The target is the serine/threonine-protein kinase RsbW from Bacteroidales.

Target sequence: MDKLEFSIASEIGNIVKVENFIDYFSDVYNVEPDVFGKISLCVIEAVNNAILYGNKLDSSKYVKFLVYEEEKRLFVAVKDEGEGFDYSYIPDPTLPDNIEKDAGRGLYLMKTLSDDLIFEDGGSKVTMVFNL

Starting nanobody, numbered sequentially: QVQLVESGGGLVRPGGSLRLSCAASGSTSGIFLMGWYRQAPGKQRELVARITSAGSIKYADSVKGRFTISRDNAKNAVYLQMNSLKPEDTAVYYCNAQAGSYTGDDYWGQGTQVTVSS

The predicted pose of the binder on its target:
Amino acid sequence: MDKLEFSIASEIGNIVKVENFIDYFSDVYNVEPDVFGKISLCVIEAVNNAILYGNKLDSSKYVKFLVYEEEKRLFVAVKDEGEGFDYSYIPDPTLPDNIEKDAGRGLYLMKTLSDDLIFEDGGSKVTMVFNL
Amino acid sequence: QVQLVESGGGLVRPGGSLRLSCAASGSTSGIFLMGWYRQAPGKQRELVARITSAGSIKYADSVKGRFTISRDNAKNAVYLQMNSLKPEDTAVYYCNAQAGSYTGDDYWGQGTQVTVSS
């Protein structure tokens, strides 16, 4: 099955284009409403991280998306052009001190709501996996 | 490399109807979304309605139940049926398209005037 590709310049105003793309690929893969909610929250958080922390609002740098389905699982990859980060361990979301920290809040959402989370390219590429 | 051409604007009385059309030409194979924005004098451009090539639709709250967006994928065209028009619907209406190119480009038409007045 062909993979869906998309990209945006690293500007906050482009998040609406991402919301449109999420609607599109969710319809292509017939995503159920509760899974759609999880995908939406995770992908927007990943995009915010890519724009703000990866690409640091440099509009000459892009956030790139790859979306595909394999064995009834949806893979949504988000890649920035930044240097990455240390993703060796994501703080345990059940610990109260970690849940409320700014540094871990976005990663906590992605880990909690997706069915799997894969980091590549030193942390500048994250793939969120959702059971369909 | 996409050109959007709007038509169907004009003058209509309150309670009337208009149908806007927009045709895309050029390198249209990557377009996954088409829609309509509007801008009244002194106001920001706002979404009216948009539809993806897979059929997902979104409307602004101010037009729900009165406007209907539709799409002809074979013609790369999008339509806006505007019923029960009100003076506050007066604006320039712009066709918009999004493509899944490497740069994520947006495309815009030149706009068509809709005036709702007695």

All structures and outcomes here come from computational prediction, not measurement.

## Mutant 1

Problem: How does the binder fare with arginine in place of Gly55, tyrosine in place of Ser56 and aspartate in place of Gly100?

Solution: Predicted binding is sharply reduced, so the starting design remains the parent. Ser56's backbone hydrogen-bonds to target Asp27, which Gly55 grazes, while Gly100 brushes target Glu5 and Phe6. The mutant cannot be placed reliably, so crowding or misplaced charge is only a guess.

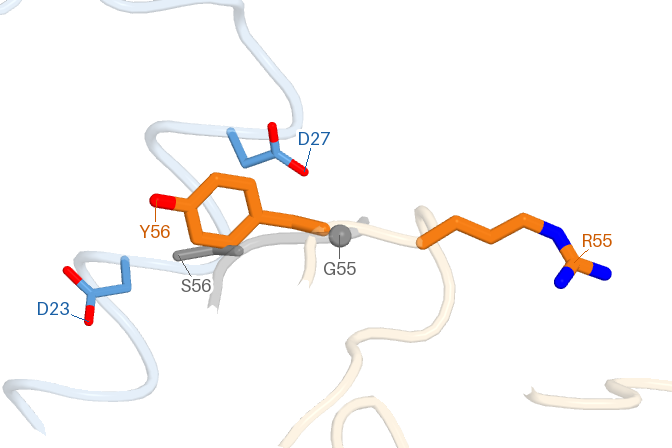
Tyrosine in place of Ser56 and arginine in place of Gly55, with old side chains gray, new ones orange, and target Asp23 and Asp27 blue. Here and below, any dashes link polar atoms that lie close in one sampled model; the text goes by what most predictions agree on, which may be fewer bonds.

## Mutant 2

Problem: What follows from isoleucine in place of Leu33, phenylalanine in place of Tyr102 and methionine in place of Gly104?

Solution: The set is expected to hurt badly and is dropped. In the parent, Leu33 rests against target Asn20, Tyr102 hydrogen-bonds to target Lys64, and Gly104 pairs backbones with target Ser7. No dependable model shows which contacts survive.

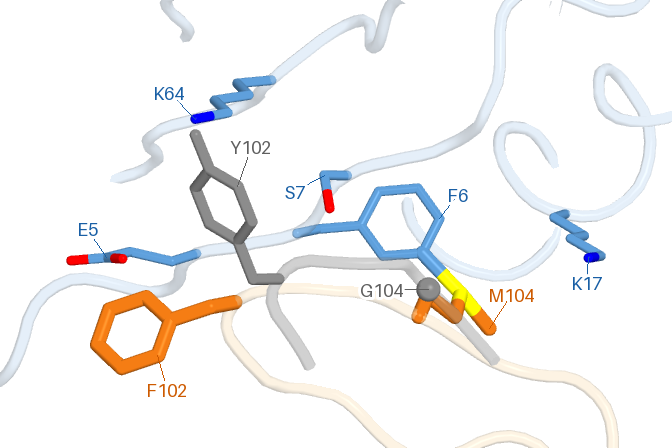
Methionine in place of Gly104 and phenylalanine in place of Tyr102, with target Ser7 and Lys64.

## Mutant 3

Problem: What happens with tyrosine in place of Thr52, phenylalanine in place of Ser53 and arginine in place of Ala54?

Solution: The modelled interaction gets much weaker, and the parent stays. All three small residues lie against or near target Tyr24. Bulkier ones may not fit, though the mutant's placement is uncertain.

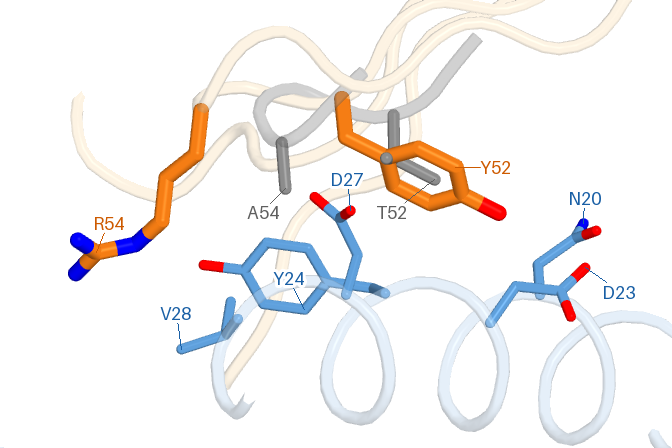
Arginine in place of Ala54 and tyrosine in place of Thr52, with target Tyr24 and Asp27.

## Mutant 4

Problem: What is the effect of tryptophan in place of both Phe32 and Leu33?

Solution: The pair is predicted to be strongly deleterious and is discarded. Phe32 nestles among target Phe6, Phe21 and Tyr24, while Leu33 meets target Asn20. Two tryptophans might overfill this space, but no trustworthy structure confirms it.

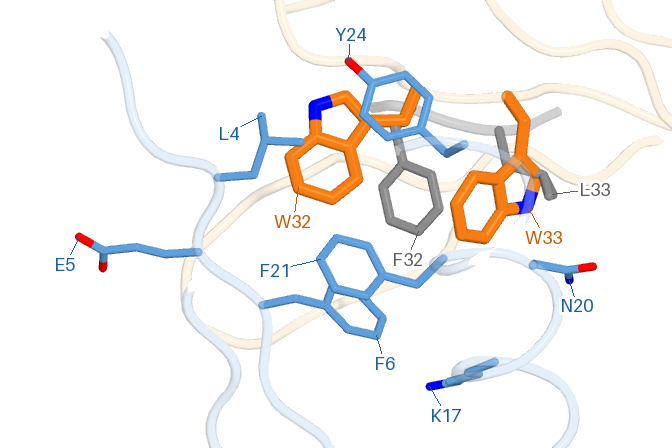
Tryptophan in place of Phe32 and Leu33, with target Phe6, Asn20, Phe21 and Tyr24.

## Mutant 5

Problem: What comes of glutamate in place of both Leu33 and Ala54, with threonine in place of Asp105?

Solution: They are predicted to destabilize the complex greatly, so the parent stands. Leu33 touches target Asn20, Ala54 touches target Tyr24 and Asp27, and Asp105 has no regular partner. The new geometry is unresolved, but the target helix's acidic residues could repel the glutamates.

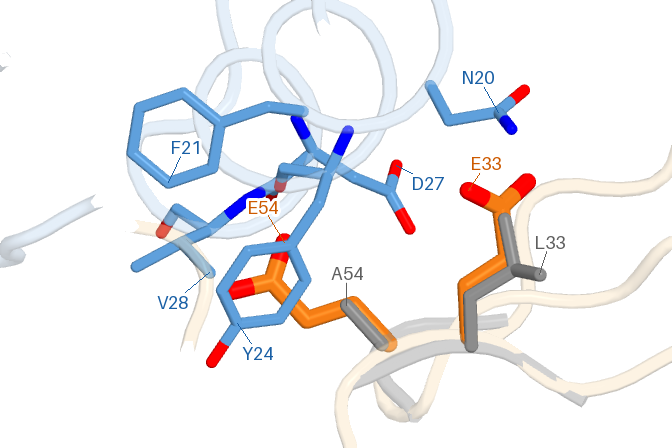
Glutamate in place of Ala54 and Leu33, overlaid on the parent's pose, with target Asn20, Tyr24 and Asp27.

## Mutant 6

Problem: How does the binder fare with asparagine in place of Ser56, leucine in place of Gly100 and glutamate in place of Ser101?

Solution: Predicted binding is greatly improved, and this mutant becomes the parent. Leu100 reaches target Phe21 and Tyr24, whereas glycine made little contact. Asn56 leans on target Asp23, Glu101 grazes target Glu5, and Gly104 gains a backbone hydrogen bond to target Lys17.

The serines' backbone bonds to target Asp27 and Ser7 disappear, along with some packing elsewhere. Burying leucine against aromatic rings plausibly outweighs these losses, although no replacement is tested alone.

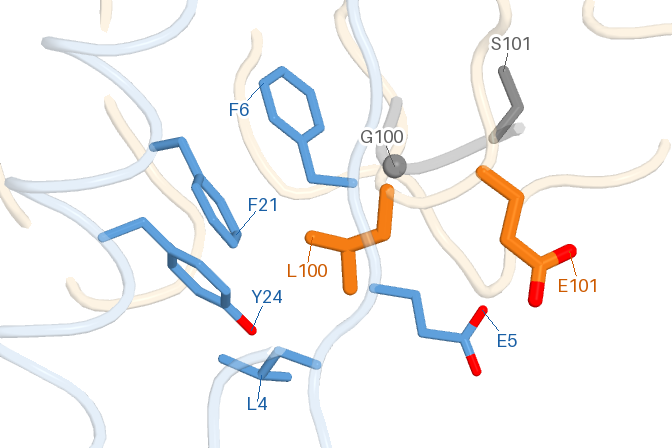
Leucine in place of Gly100 and glutamate in place of Ser101, with target Glu5, Phe21 and Tyr24.

## Mutant 7

Problem: What follows from serine in place of Arg50, tryptophan in place of Ser53 and lysine in place of Leu100?

Solution: The modelled interaction weakens drastically, and the parent is kept. Arg50 hydrogen-bonds to target Asn20 and forms a salt bridge with target Asp23, while Ser53 skims target Tyr24. No credible arrangement emerges, but serine cannot supply that bridge, and lysine probably suits Leu100's aromatic surroundings poorly.

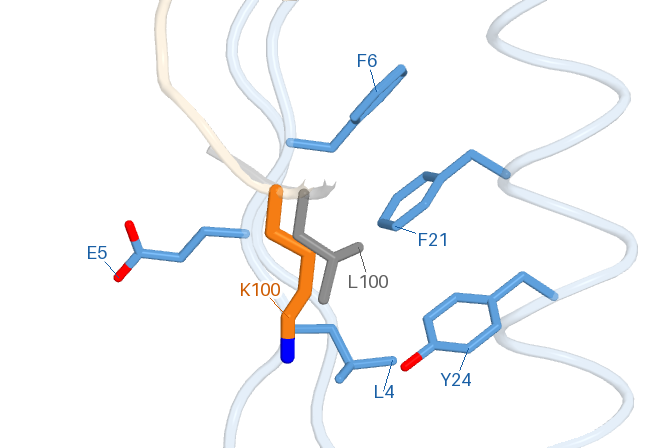
Lysine in place of Leu100, with target Phe21 and Tyr24.

## Mutant 8

Problem: What happens with asparagine in place of Ser53 and isoleucine in place of Asn56?

Solution: The pair is expected to hurt severely and is set aside. Isoleucine may be a poorer neighbour than Asn56 for charged target Asp23. With the mutant's position unsettled, the parent's modest contacts here do not explain so large a loss.

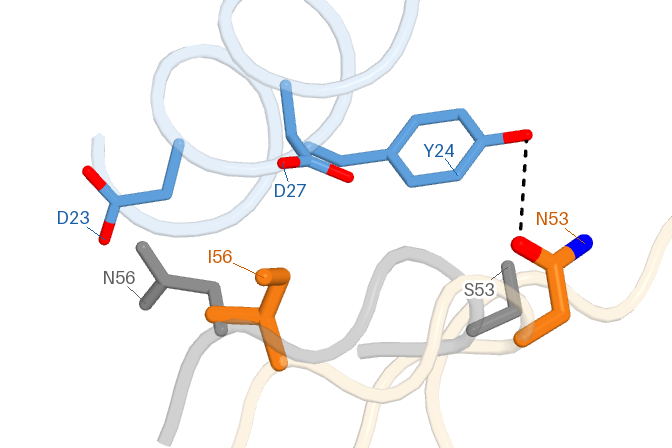
Isoleucine in place of Asn56 and asparagine in place of Ser53, with target Asp23, Tyr24 and Asp27.

## Mutant 9

Problem: What comes of alanine in place of Leu33, serine in place of Thr52 and tryptophan in place of Tyr102?

Solution: Predicted binding falls steeply, so none is retained. Trimming Leu33 and Thr52 could loosen their fit against target Asn20 and Tyr24, and tryptophan could disturb Tyr102's backbone bond to target Ser7. The model is too uncertain to decide.

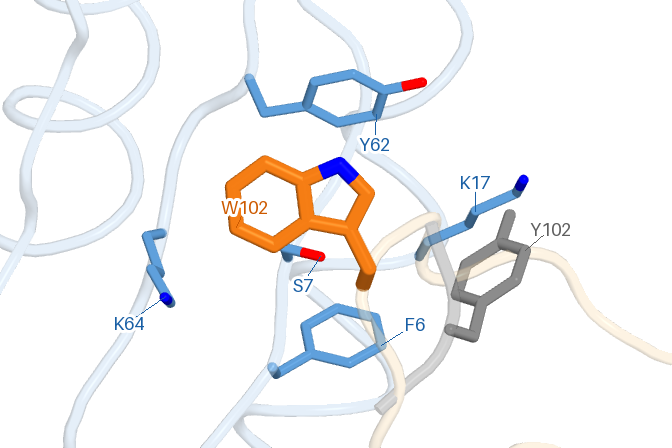
Tryptophan in place of Tyr102, with target Ser7, Tyr62 and Lys64.

## Mutant 10

Problem: What is the effect of lysine in place of Arg50 and phenylalanine in place of Tyr102?

Solution: These conservative replacements are predicted to be highly deleterious and are dropped. No binding mode is clear, but phenylalanine could in principle keep Tyr102's backbone bond to target Ser7. Suspicion therefore falls on lysine, which may not engage target Asn20 and Asp23 together as arginine does.

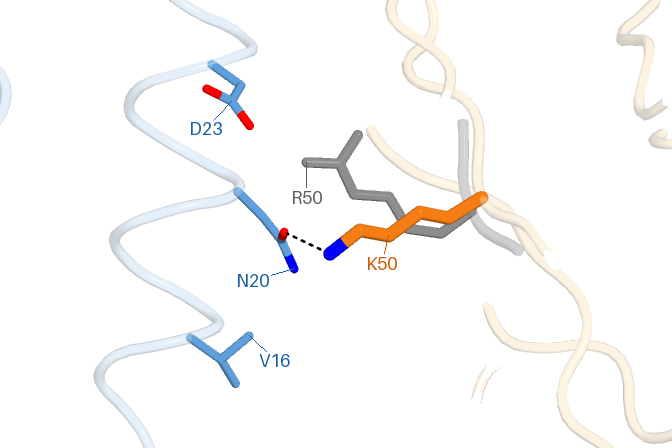
Lysine in place of Arg50, with target Asn20 and Asp23.

## Mutant 11

Problem: What happens with leucine in place of Gln98, threonine in place of Tyr102 and methionine in place of Thr103?

Solution: The set is predicted to be beneficial and is carried forward. Leu98 gives up glutamine's hydrogen bond to target Asn20, stays against target Lys17 and adds contact with target Phe6. Thr102 loses the backbone bond to target Ser7, while Met103 touches target Tyr62, as threonine did. Added nonpolar contact may explain the gain.

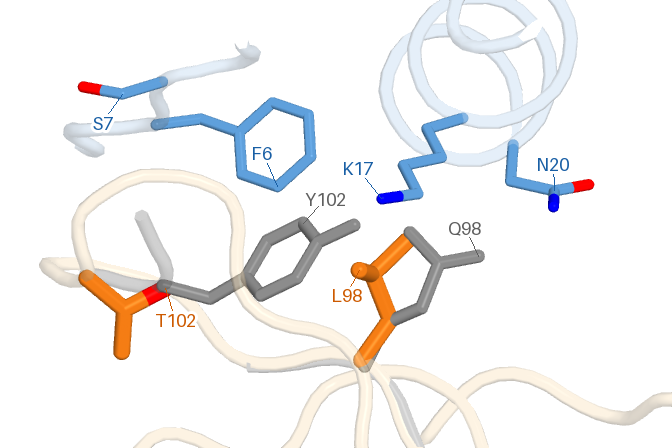
Leucine in place of Gln98 and threonine in place of Tyr102, with target Phe6, Ser7, Lys17 and Asn20.

## Mutant 12

Problem: What follows from serine in place of Ala54 and proline in place of Thr102?

Solution: The modelled interaction gets stronger, giving a new parent. Ser54 keeps alanine's contacts with target Tyr24 and Asp27 and adds a hydrogen bond to the latter, though Asn56 leaves target Asp23. Pro102 has no lasting partner, but Glu101 now lies against target Glu5 and Phe6 and hydrogen-bonds to target Ser7. The new hydroxyl, a stiffer loop or both may contribute.

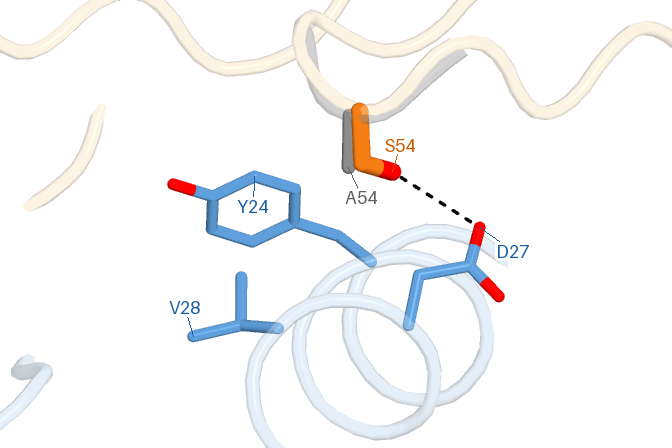
Serine in place of Ala54, with target Tyr24 and Asp27.

## Mutant 13

Problem: How does the binder fare with threonine in place of Ser53, glycine in place of Ser54 and phenylalanine in place of Lys58?

Solution: Predicted binding is much reduced, and the parent stays. Thr53 skims target Tyr24 as serine did, but Gly54 loses the hydrogen bond to target Asp27, and Phe58 forfeits lysine's salt bridge with target Asp23. Thr52 also releases target Tyr24, which Leu100 picks up, and Asn56 loses a hydrogen bond to target Asp27. The missing polar links probably account for the decline.

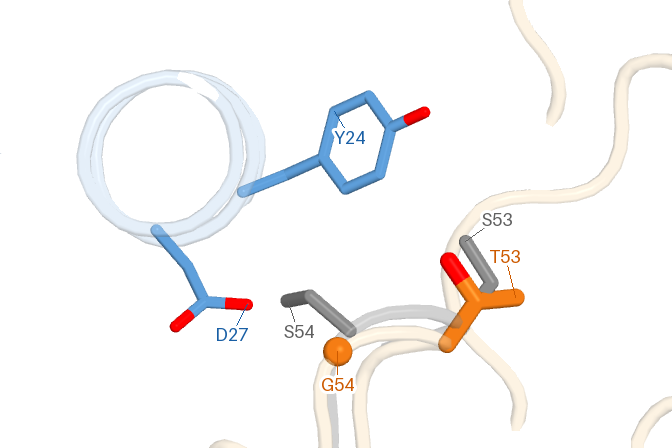
Glycine in place of Ser54 and threonine in place of Ser53, with target Tyr24 and Asp27.

## Mutant 14

Problem: What is the effect of leucine in place of Phe32 and isoleucine in place of Leu98?

Solution: The pair is predicted to destabilize the complex severely and is discarded. Phe32 contacts three target rings, and Leu98 lies along target Lys17. Both replacements remain hydrophobic, suggesting that shape matters, though their contacts cannot be established.

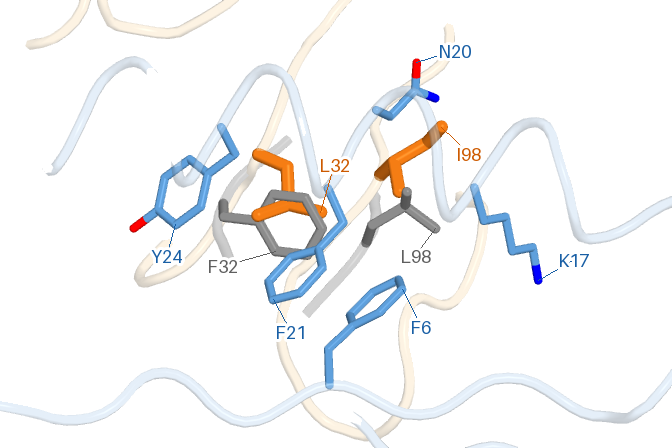
Leucine in place of Phe32 and isoleucine in place of Leu98, with target Phe6, Lys17, Phe21 and Tyr24.

## Mutant 15

Problem: What comes of threonine in place of Leu33, leucine in place of Ala99 and valine in place of Leu100?

Solution: They are expected to hurt greatly and are not kept. Shorter branched side chains may miss the leucines' contacts with target Asn20 and Phe21, while Leu99 could crowd target Phe6, which alanine only brushes. No reliable complex distinguishes these possibilities.

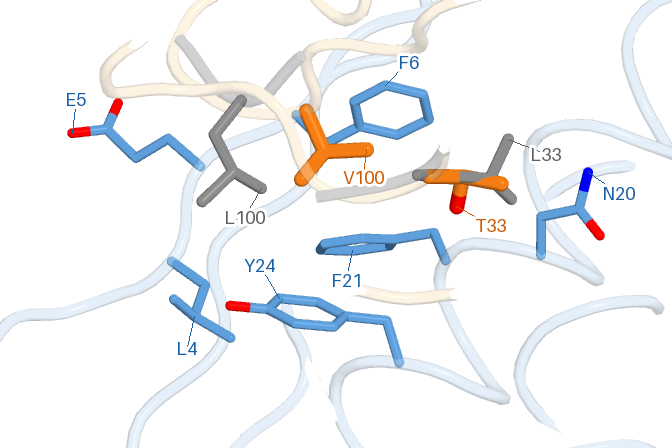
Valine in place of Leu100 and threonine in place of Leu33, overlaid on the parent's pose, with target Asn20 and Phe21.

## What the predictions favor

The best design combines mutants 6, 11 and 12 and is predicted to bind far better than the start.

Final sequence: QVQLVESGGGLVRPGGSLRLSCAASGSTSGIFLMGWYRQAPGKQRELVARITSSGNIKYADSVKGRFTISRDNAKNAVYLQMNSLKPEDTAVYYCNALALEPMGDDYWGQGTQVTVSS

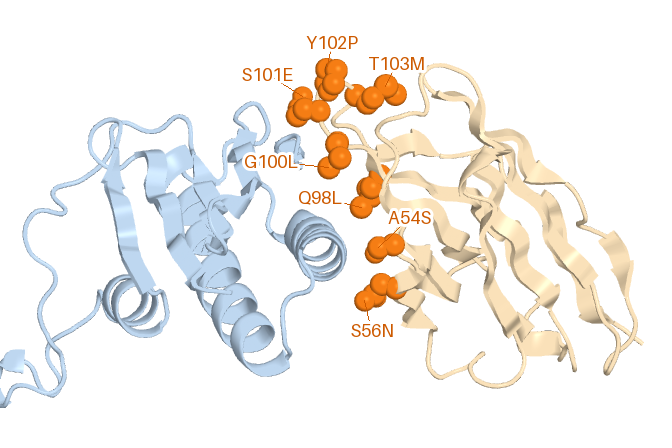
The final complex, with the target pale blue, the binder pale orange and side chains differing from the start as orange spheres.

The predictions favor a hydrophobic centre: an aromatic ring at binder position 32 among target Phe6, Phe21 and Tyr24, and leucines at 33, 98 and 100 against target Asn20, Lys17 and Phe21, respectively.

Polar partners surround it. Binder Arg50 and Lys58 pair with target Asp23, and the arginine also bonds to target Asn20. Small hydrogen-bond donors, Ser54 and Asn56, meet target Asp27, while Thr52 rests on target Tyr24. Binder Asp106 pairs with target Lys17, and Glu101 follows the target strand from Glu5 to Ser7. Binder position 102 needs no aromatic ring.

The predictions disfavor bulk at binder positions 52 to 56, charge at 100, reshaping Phe32 or Leu33, and removing partners of the target's aspartates. Because every mutant combines replacements, each of these preferences remains an inference.